The starting design, an antibody Fv, lay across the strands of an ACT domain-containing protein from Gudongella and reached an adjoining acidic loop.

Target: MTKTLHAMVKNGPESLMRITGLMKRRGCEVKSLRLELDEDSSMSTLVITLGANDDEMDNIIMQMRRFQDVFQLIEKYN

Starting design: VH: DVQLQESGPSLVKPSQTLSLTCSVTGDSVSRRGWSWIRKFPGNRLEYMGYVLFDGFTYYNPSLKSRISITRDTSKNQYYLDLNSVTTEDTATYYCANFFGRYWGQGTLVTVSA VL: DIVLTQSPATLSVTPGNSVSLSCRASQSVSILLHWYQQKSHESPRLLIKYASTRVSGIPSRFSGSGSGTDFTLSINSVETEDFGMYFCQQFALLSNTFGGGTKLEIK

In silico complex, binder last:
């Protein structure tokens, strides 16, 4: 399945390393990834589109919600 | 620096659609998230909604399906449409970027028969 | 729906003294809370992002603290230009609300 995730992340580049490392470990396809950095803080809006089966998708989302630098996460089905 | 300017009618009749434009200078409307906020008489602020840089929208549930926020990248503008207005929608309307650093001056919209 | 309760509703202070403004959330918002100042006939001015990050250009006498449900804006040595309304905002992707405000006025 394909799903787009929107998240509020702190320390965007470091968070991306952790998030993309998770996706590599789970064999998840990263179809697209964008950040909008907040110029006055270390916060960013992350938009990432993933391809995975339903069980892997649920596992990835659950683990992302547990990261200290991921403050909110919204799922959007494509 | 990013600058925002609201424009649109100052008077709208009940049951009509309130349509406002925010003109953006200093960055592309497609590179950022953008918001609409309003201030009611009595100094109460209400967050109306946003559109993110990828077009994802959030609308305040209190506005139900009456609200729409859209963008036009060729004009570098984004818009508020609020359907079926009543006198309760009389407020000063502000456009702002998603992260809240940049705000327009605000425009007063009165809903009156 | 997340309710932000600001207290006190009005705070009277003599310039030079220090004050603290309270914002309490009905459920945890983590650090996703902003503080704004709004003077008469002006747009809101962002003071503090994400509970404690002061925005560039905001005087160092303004500071924010807290996480979860209880947040504080502190103003050390209030100046005459500081009088006006102060609002907290919980800033989130799925919910976005303002507190009712605190009016800071001269004693």
């Amino acid at each position: 399945m394909t799903k787009t995730l929107h998240a509020m992340v702190k320390n965007g580049p470091e968070s991306l390393m952790r998030i993309t490392g998770l996706m590599k470990r789970r064999g998840c396809e990263v179809k697209s990834l964008r950040l909008e950095l907040d110029e006055d803080s270390s916060m960013s809006t992350l938009v990432i589109t993933l391809g995975a089966n339903d069980d892997e998708m649920d596992n990835i989302i659950m683990q992302m919600r547990r990261f200290q630098d991921v403050f909110q996460l919204i799922e959007k089905y494509n | 620096d990013v600058q925002l300017q609201e424009s649109g009618p100052s008077l709208v009749k009940p049951s009509q659609t309130l349509s406002l434009t925010c003109s953006v200078t200093g960055d592309s409307v497609s590179r950022r998230g953008w918001s609409w906020i309003r201030k009611f008489p009595g100094n109460r602020l209400e967050y109306m909604g946003y559109v993110l840089f990828d077009g994802f929208t959030y609308y305040n549930p209190s506005l139900k399906s009456r609200i729409s926020i859209t963008r036009d990248t060729s004009k570098n503008q984004y818009y508020l449409d609020l359907n079926s207005v009543t006198t309760e929608d009389t407020a000063t309307y502000y456009c702002a970027n998603f992260f809240g650093r940049y705000w327009g001056q605000g425009t007063l919209v009165t809903v009156s028969a | 729906d997340i309710v932000l309760t600001q207290s006190p509703a009005t705070l009277s202070v003599t310039p030079g003294n220090s004050v603290s403004l309270s914002c309490r959330a009905s459920q945890s918002v983590s650090i996703l809370l902003h503080w704004y100042q709004q003077k008469s006939h002006e747009s809101p001015r962002l003071l503090i992002k994400y509970a404690s990050t002061r925005v560039s250009g905001i005087p160092s006498r303004f500071s924010g603290s807290g996480s979860g449900t209880d947040f504080t804006l502190s103003i050390n040595s209030v100046e005459t230009e500081d009088f006006g309304m102060y609002f907290c905002q919980q800033f989130a992707l799925l919910s976005n609300t303002f507190g009712g405000g605190t009016k800071l006025e001269i004693k």

Numbering is sequential along each chain, and residues without a heavy-chain or light-chain label belong to the target. Heavy-chain Phe53 and Phe99 rested around Glu36, light-chain Leu93 covered His6, Ala7, Met8 and Ile74, and basic residues from both chains met Asp38, Glu39 and Asp40. All structures and changes in binding came from prediction, not experiment. Each variant was built on and compared with the reference, the best design up to that point.

The first variant changed heavy-chain tyrosine 58 to glycine, at a position without stable target contact, and light-chain lysine 49 to asparagine, removing salt bridges to Asp38 and Asp40. It was superior by the score and became the reference. The asparagine only grazed the loop, but light-chain Leu94 gained a backbone hydrogen bond to Gln72, possibly compensating.

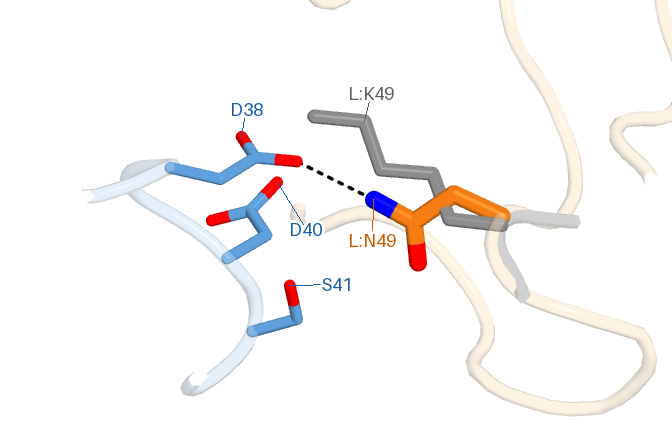
Light-chain lysine 49 (gray) to asparagine (orange), with target Asp38, Asp40 and Ser41 (blue). The close-ups each come from a single predicted structure, whose polar contacts are dashed; the text goes by what most predictions agree on, which may be fewer bonds.

Next came heavy-chain phenylalanine 98 to glycine, heavy-chain tyrosine 102 to glutamate and light-chain leucine 94 to serine. Respectively, the originals brushed Thr45, hydrogen-bonded to Glu39, and contacted Gln72 and Ile74. The swaps were predicted to impair binding severely. No reliable pose emerged, although glutamate beside Glu39 could plausibly have been repelled.

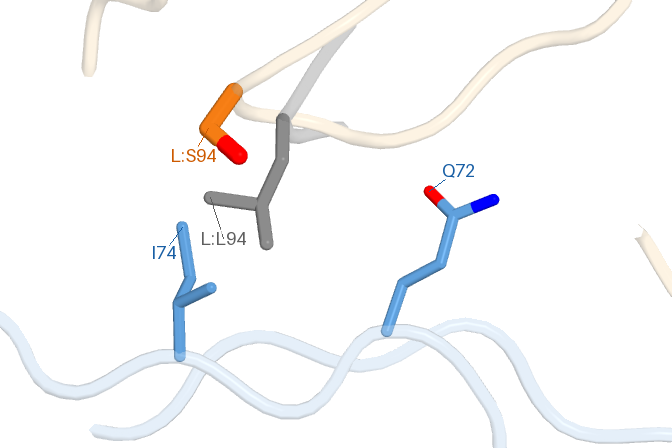
Light-chain leucine 94 to serine, with Gln72 and Ile74.

Heavy-chain phenylalanine 56 to leucine and phenylalanine 98 to leucine replaced one ring against His6, Ile74 and Lys76 and another near Thr45. This variant was inferior by the score. Heavy-chain Leu56 no longer reached Ile74, suggesting that the broader ring covered this patch better.

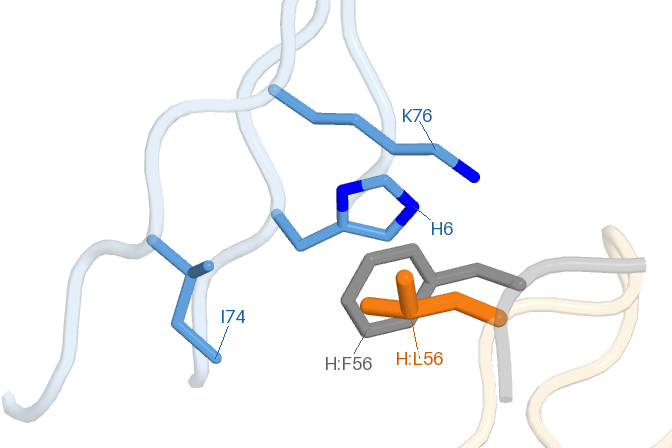
Heavy-chain phenylalanine 56 to leucine, with His6, Ile74 and Lys76.

Heavy-chain phenylalanine 98 to leucine, near Thr45, was then paired with light-chain tyrosine 50 to arginine, at the Met43 contact. Predicted binding was greatly impaired. The arginine hydrogen-bonded to Ser41 and Ser42, but the heavy-chain CDR3 loop lost contacts with Glu36 and Glu39, perhaps a poor trade.

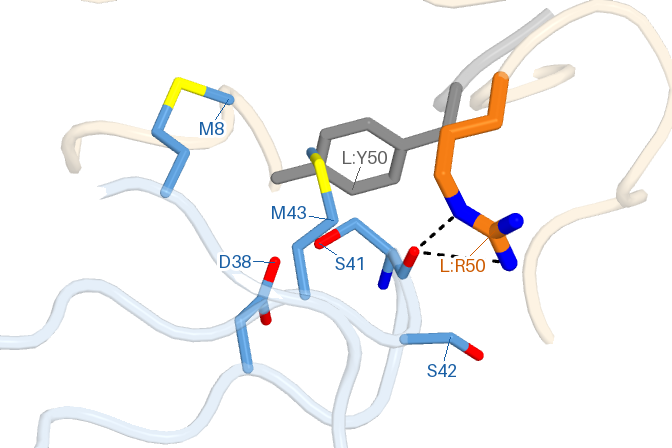
Light-chain tyrosine 50 to arginine, with Ser41, Ser42 and Met43.

Heavy-chain glycine 33 to leucine accompanied light-chain asparagine 49 to arginine. The glycine backbone had bonded to Glu36, while the asparagine skimmed Asp38 and Ser41. The result was far inferior by the score and could not be placed with confidence. There may have been no room for a side chain at the glycine.

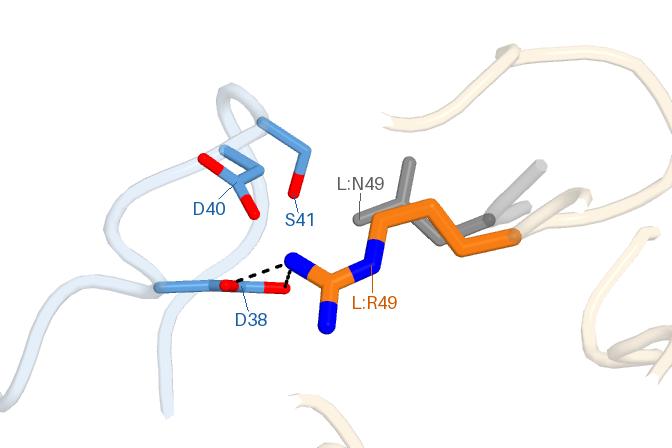
Light-chain asparagine 49 to arginine, with Asp38, Asp40 and Ser41.

Another variant combined heavy-chain arginine 31 to serine, light-chain asparagine 49 to lysine and light-chain leucine 94 to glutamate. The arginine had grazed Glu36 and the asparagine the acidic loop, while the leucine lay against Gln72 and Ile74. Predicted binding was essentially unchanged, and the reference stayed. Lysine restored the Asp38 salt bridge, and glutamate preserved the leucine's contacts, which may explain why it was tolerated.

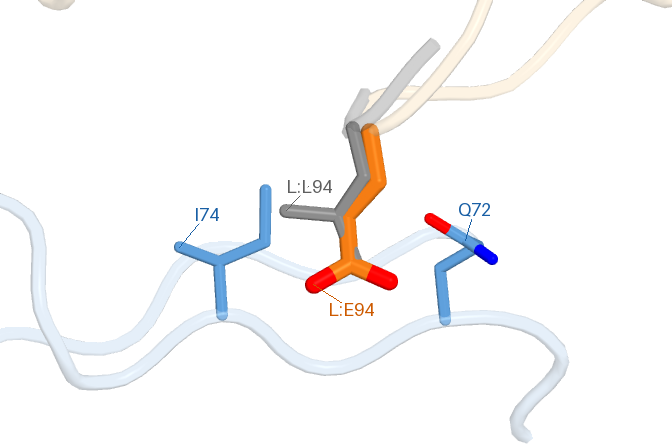
Light-chain leucine 94 to glutamate, with Gln72 and Ile74.

Three heavy-chain swaps followed: glycine 33 to alanine at the Glu36 hydrogen bond, leucine 52 to asparagine beside His6, and arginine 101 to methionine at the Asp40 salt bridge. Together they were predicted to impair binding sharply, leaving no dependable pose. Crowding at the glycine or loss of the charge could have contributed.

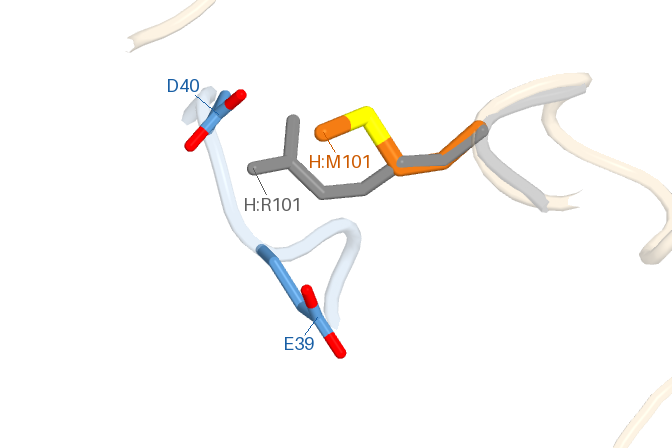
Heavy-chain arginine 101 to methionine, overlaid on the reference pose, with Glu39 and Asp40.

Heavy-chain leucine 52 to valine came with heavy-chain phenylalanine 99 to tryptophan. The leucine had brushed His6, and the ring had nestled among Glu36, Asp38, Ser44 and Thr45. By the score, this pair was far inferior. Its placement was uncertain, so a poor fit for the larger indole remained only a possibility.

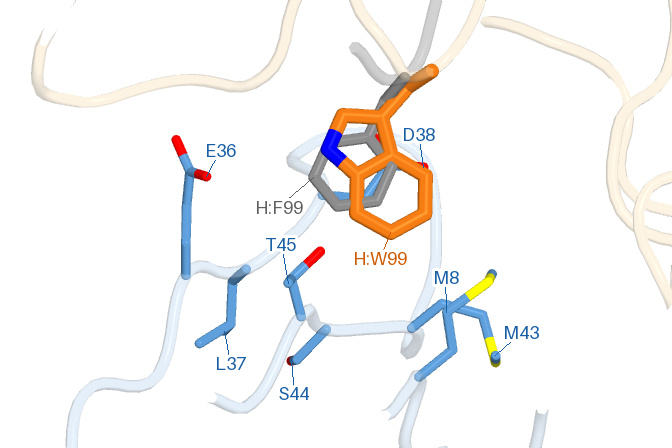
Heavy-chain phenylalanine 99 to tryptophan, with Glu36, Asp38, Ser44 and Thr45.

Heavy-chain arginine 101 to lysine altered a contact with Glu39 and Asp40, while light-chain alanine 92 to glycine removed a methyl group beside Gln72. The pair was predicted to improve binding, and both swaps entered the reference. Lysine kept the Asp40 salt bridge, light-chain Val55 also reached Asp40, and glycine hardly met Gln72. Its flexibility may have helped the loop settle.

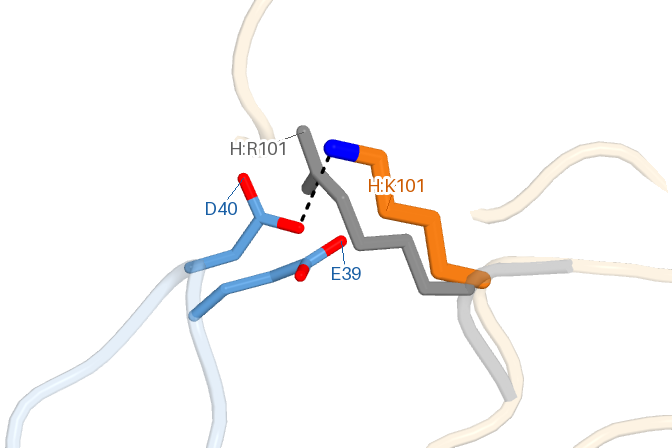
Heavy-chain arginine 101 to lysine, with Glu39 and Asp40.

Heavy-chain phenylalanine 98 to leucine, still near Thr45, was next joined by heavy-chain tyrosine 102 to threonine, at the Glu39 hydrogen bond. The variant proved markedly inferior by the score. Leucine remained peripheral, and threonine made no lasting contact, probably being too short to reach Glu39.

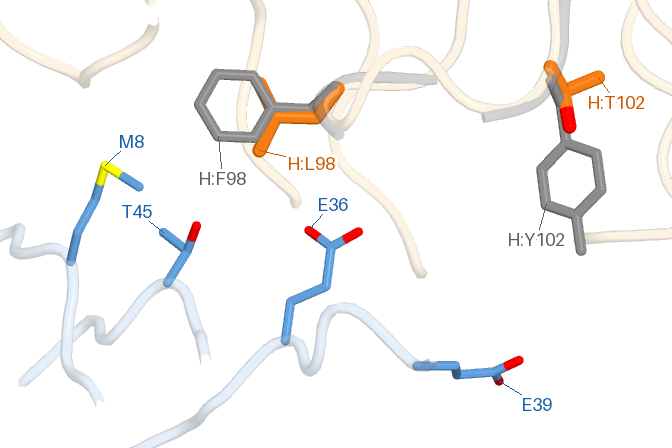
Heavy-chain phenylalanine 98 to leucine and tyrosine 102 to threonine, with Glu36, Glu39 and Thr45.

Heavy-chain phenylalanine 56 to tyrosine added a hydroxyl by His6, Ile74 and Lys76, and light-chain glycine 92 to serine added another near Gln72. Predicted binding was impaired. Tyrosine kept the same partners and serine only skimmed Met8 and Gln72, so the contacts offered no clear explanation.

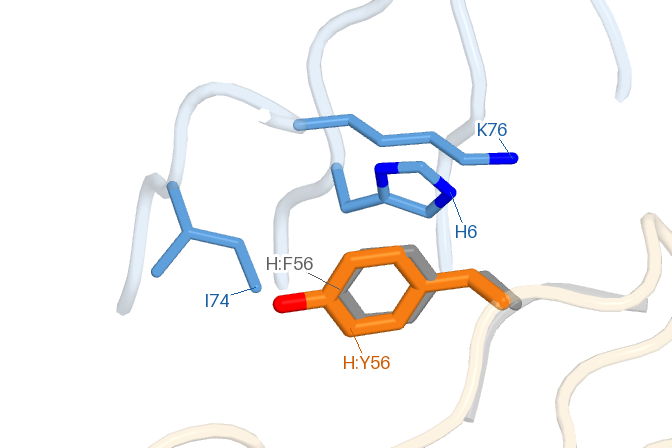
Heavy-chain phenylalanine 56 to tyrosine, with His6, Ile74 and Lys76.

Heavy-chain leucine 52 to isoleucine and phenylalanine 53 to aspartate changed two neighbors. The leucine had touched His6 and Thr45, and the ring had spanned Arg34, Leu35, Glu36, Thr45 and Val47. This design was far inferior by the score. Isoleucine kept only His6 and aspartate only Arg34, where a new salt bridge apparently could not replace broad packing.

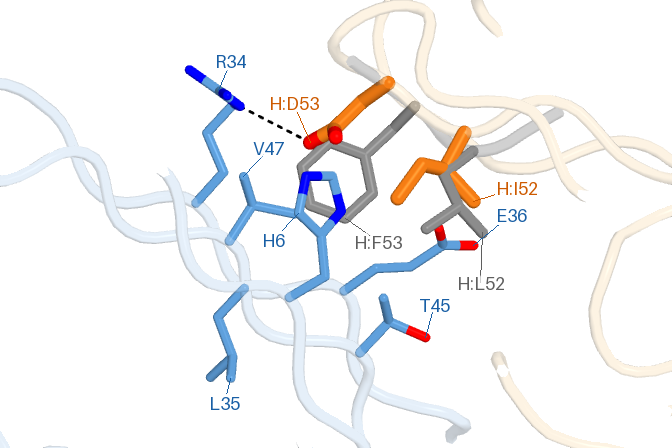
Heavy-chain leucine 52 to isoleucine and phenylalanine 53 to aspartate, with His6, Arg34, Thr45 and Val47.

Heavy-chain phenylalanine 53 to tyrosine revisited that patch, alongside light-chain leucine 93 to serine, where the leucine had covered His6, Ala7, Met8 and Ile74. A large impairment of binding was predicted, with no trustworthy pose. Losing the leucine's nonpolar surface was a plausible cause, though the tyrosine could not be excluded.

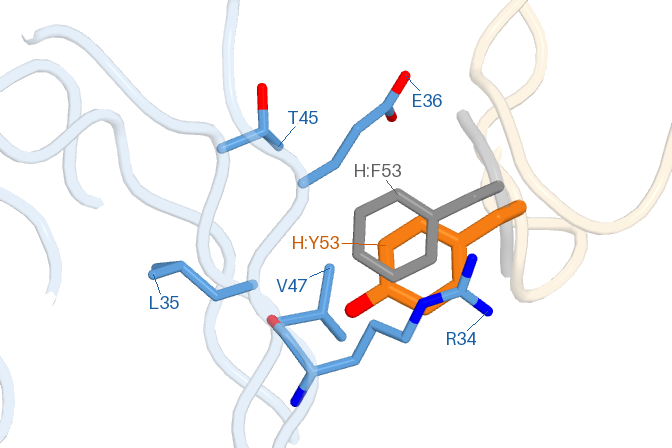
Heavy-chain phenylalanine 53 to tyrosine, with Arg34, Glu36 and Val47.

Heavy-chain phenylalanine 99 to arginine replaced the ring on Glu36, Leu37 and Asp38, while light-chain leucine 94 to serine changed the contact with Gln72 and Ile74. The combination was inferior by the score. Arginine gained hydrogen bonds and an Asp38 salt bridge, but heavy-chain Gly33 lost its Glu36 bond and serine missed Ile74. Those losses may have outweighed the polar gains.

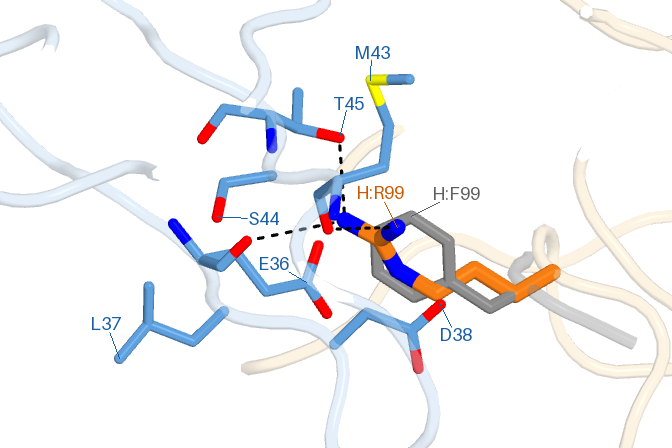
Heavy-chain phenylalanine 99 to arginine, with Glu36, Asp38, Met43 and Thr45.

Light-chain leucine 32 to asparagine, against Phe71 and Gln72, was tried with light-chain phenylalanine 91 to lysine, against Met8. The variant was about level by the score and was not adopted. Asparagine retained Phe71, and lysine lay along Met8 and Met43, its hydrocarbon stem perhaps standing in for the ring.

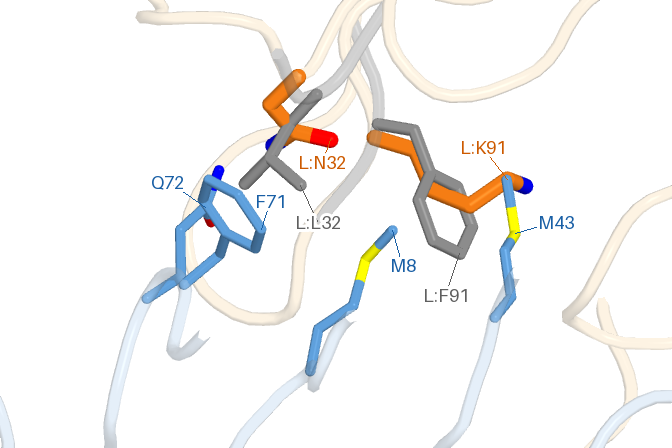
Light-chain leucine 32 to asparagine and phenylalanine 91 to lysine, with the reference overlaid on the new pose beside Met8, Met43, Phe71 and Gln72.

Light-chain glycine 92 to serine, near Gln72, returned with light-chain leucine 94 to glutamate, on Gln72 and Ile74. These swaps were predicted to impair binding. Both new residues hydrogen-bonded to Gln72, but the leucine's backbone bond disappeared, as did the contact from light-chain Leu32. Since this glutamate had been tolerated earlier, serine was the likelier cause.

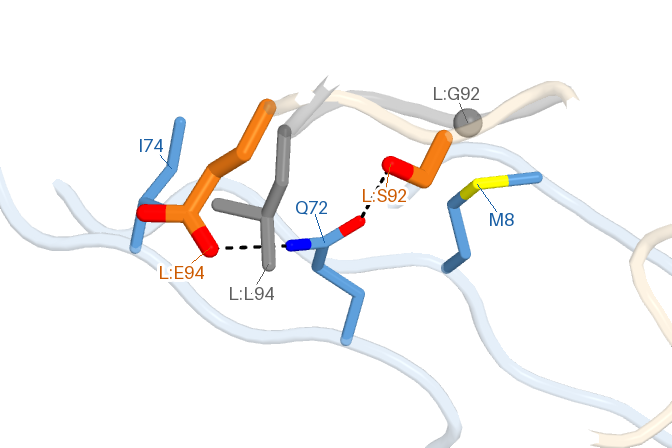
Light-chain glycine 92 to serine and leucine 94 to glutamate, with Met8, Gln72 and Ile74.

Heavy-chain arginine 32 to lysine was combined with light-chain serine 30 to arginine and light-chain asparagine 49 to lysine. The old arginine had touched Glu36 and paired with Glu39, while the serine grazed Phe71 and the asparagine the acidic loop. This variant was superior by the score and became the reference. Heavy-chain Lys32 lacked the salt bridge, but light-chain Arg30 lay against Phe71 and bonded to the Gln68 backbone. Light-chain Lys49 paired with Asp38 and bonded to the Glu39 backbone. The longer reach of both light-chain residues probably helped.

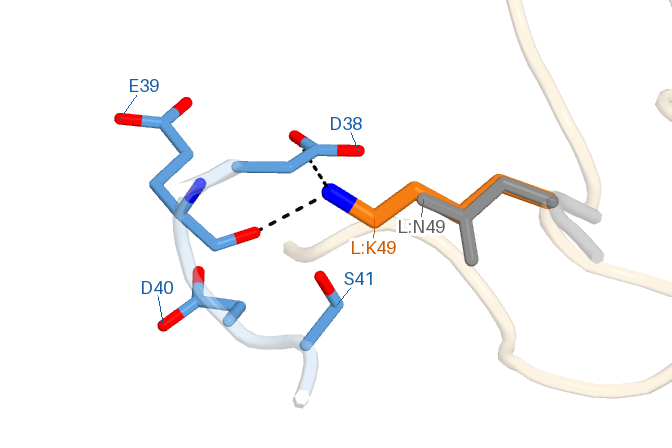
Light-chain asparagine 49 to lysine, with Asp38, Glu39 and Asp40.

That variant was the best overall, far superior to the start by the score. It carried heavy-chain Lys32, Gly58 and Lys101 and light-chain Arg30 and Gly92, with light-chain Lys49 restored.

Final design: VH: DVQLQESGPSLVKPSQTLSLTCSVTGDSVSRKGWSWIRKFPGNRLEYMGYVLFDGFTGYNPSLKSRISITRDTSKNQYYLDLNSVTTEDTATYYCANFFGKYWGQGTLVTVSA VL: DIVLTQSPATLSVTPGNSVSLSCRASQSVRILLHWYQQKSHESPRLLIKYASTRVSGIPSRFSGSGSGTDFTLSINSVETEDFGMYFCQQFGLLSNTFGGGTKLEIK

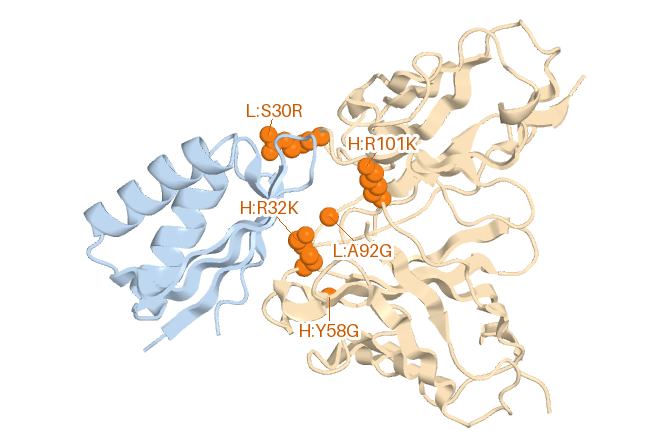
The final complex, with the target pale blue, the binder pale orange and side chains differing from the start as orange spheres.

Although swaps always came in groups, the predictions favored nonpolar cover over the target's strands, from heavy-chain Leu52, Phe53, Phe56 and Phe99 and light-chain Leu93 and Leu94. At the acidic loop they favored positive charge from heavy-chain Lys101 and light-chain Lys49, plus a hydrogen bond from heavy-chain Tyr102. Glycine appeared to suit heavy-chain position 33 and light-chain position 92, and light-chain Arg30 suited the edge at Gln68 and Phe71. The predictions disfavored designs that enlarged those glycines, replaced the heavy-chain rings that touched the target, or traded broad packing for new polar bonds.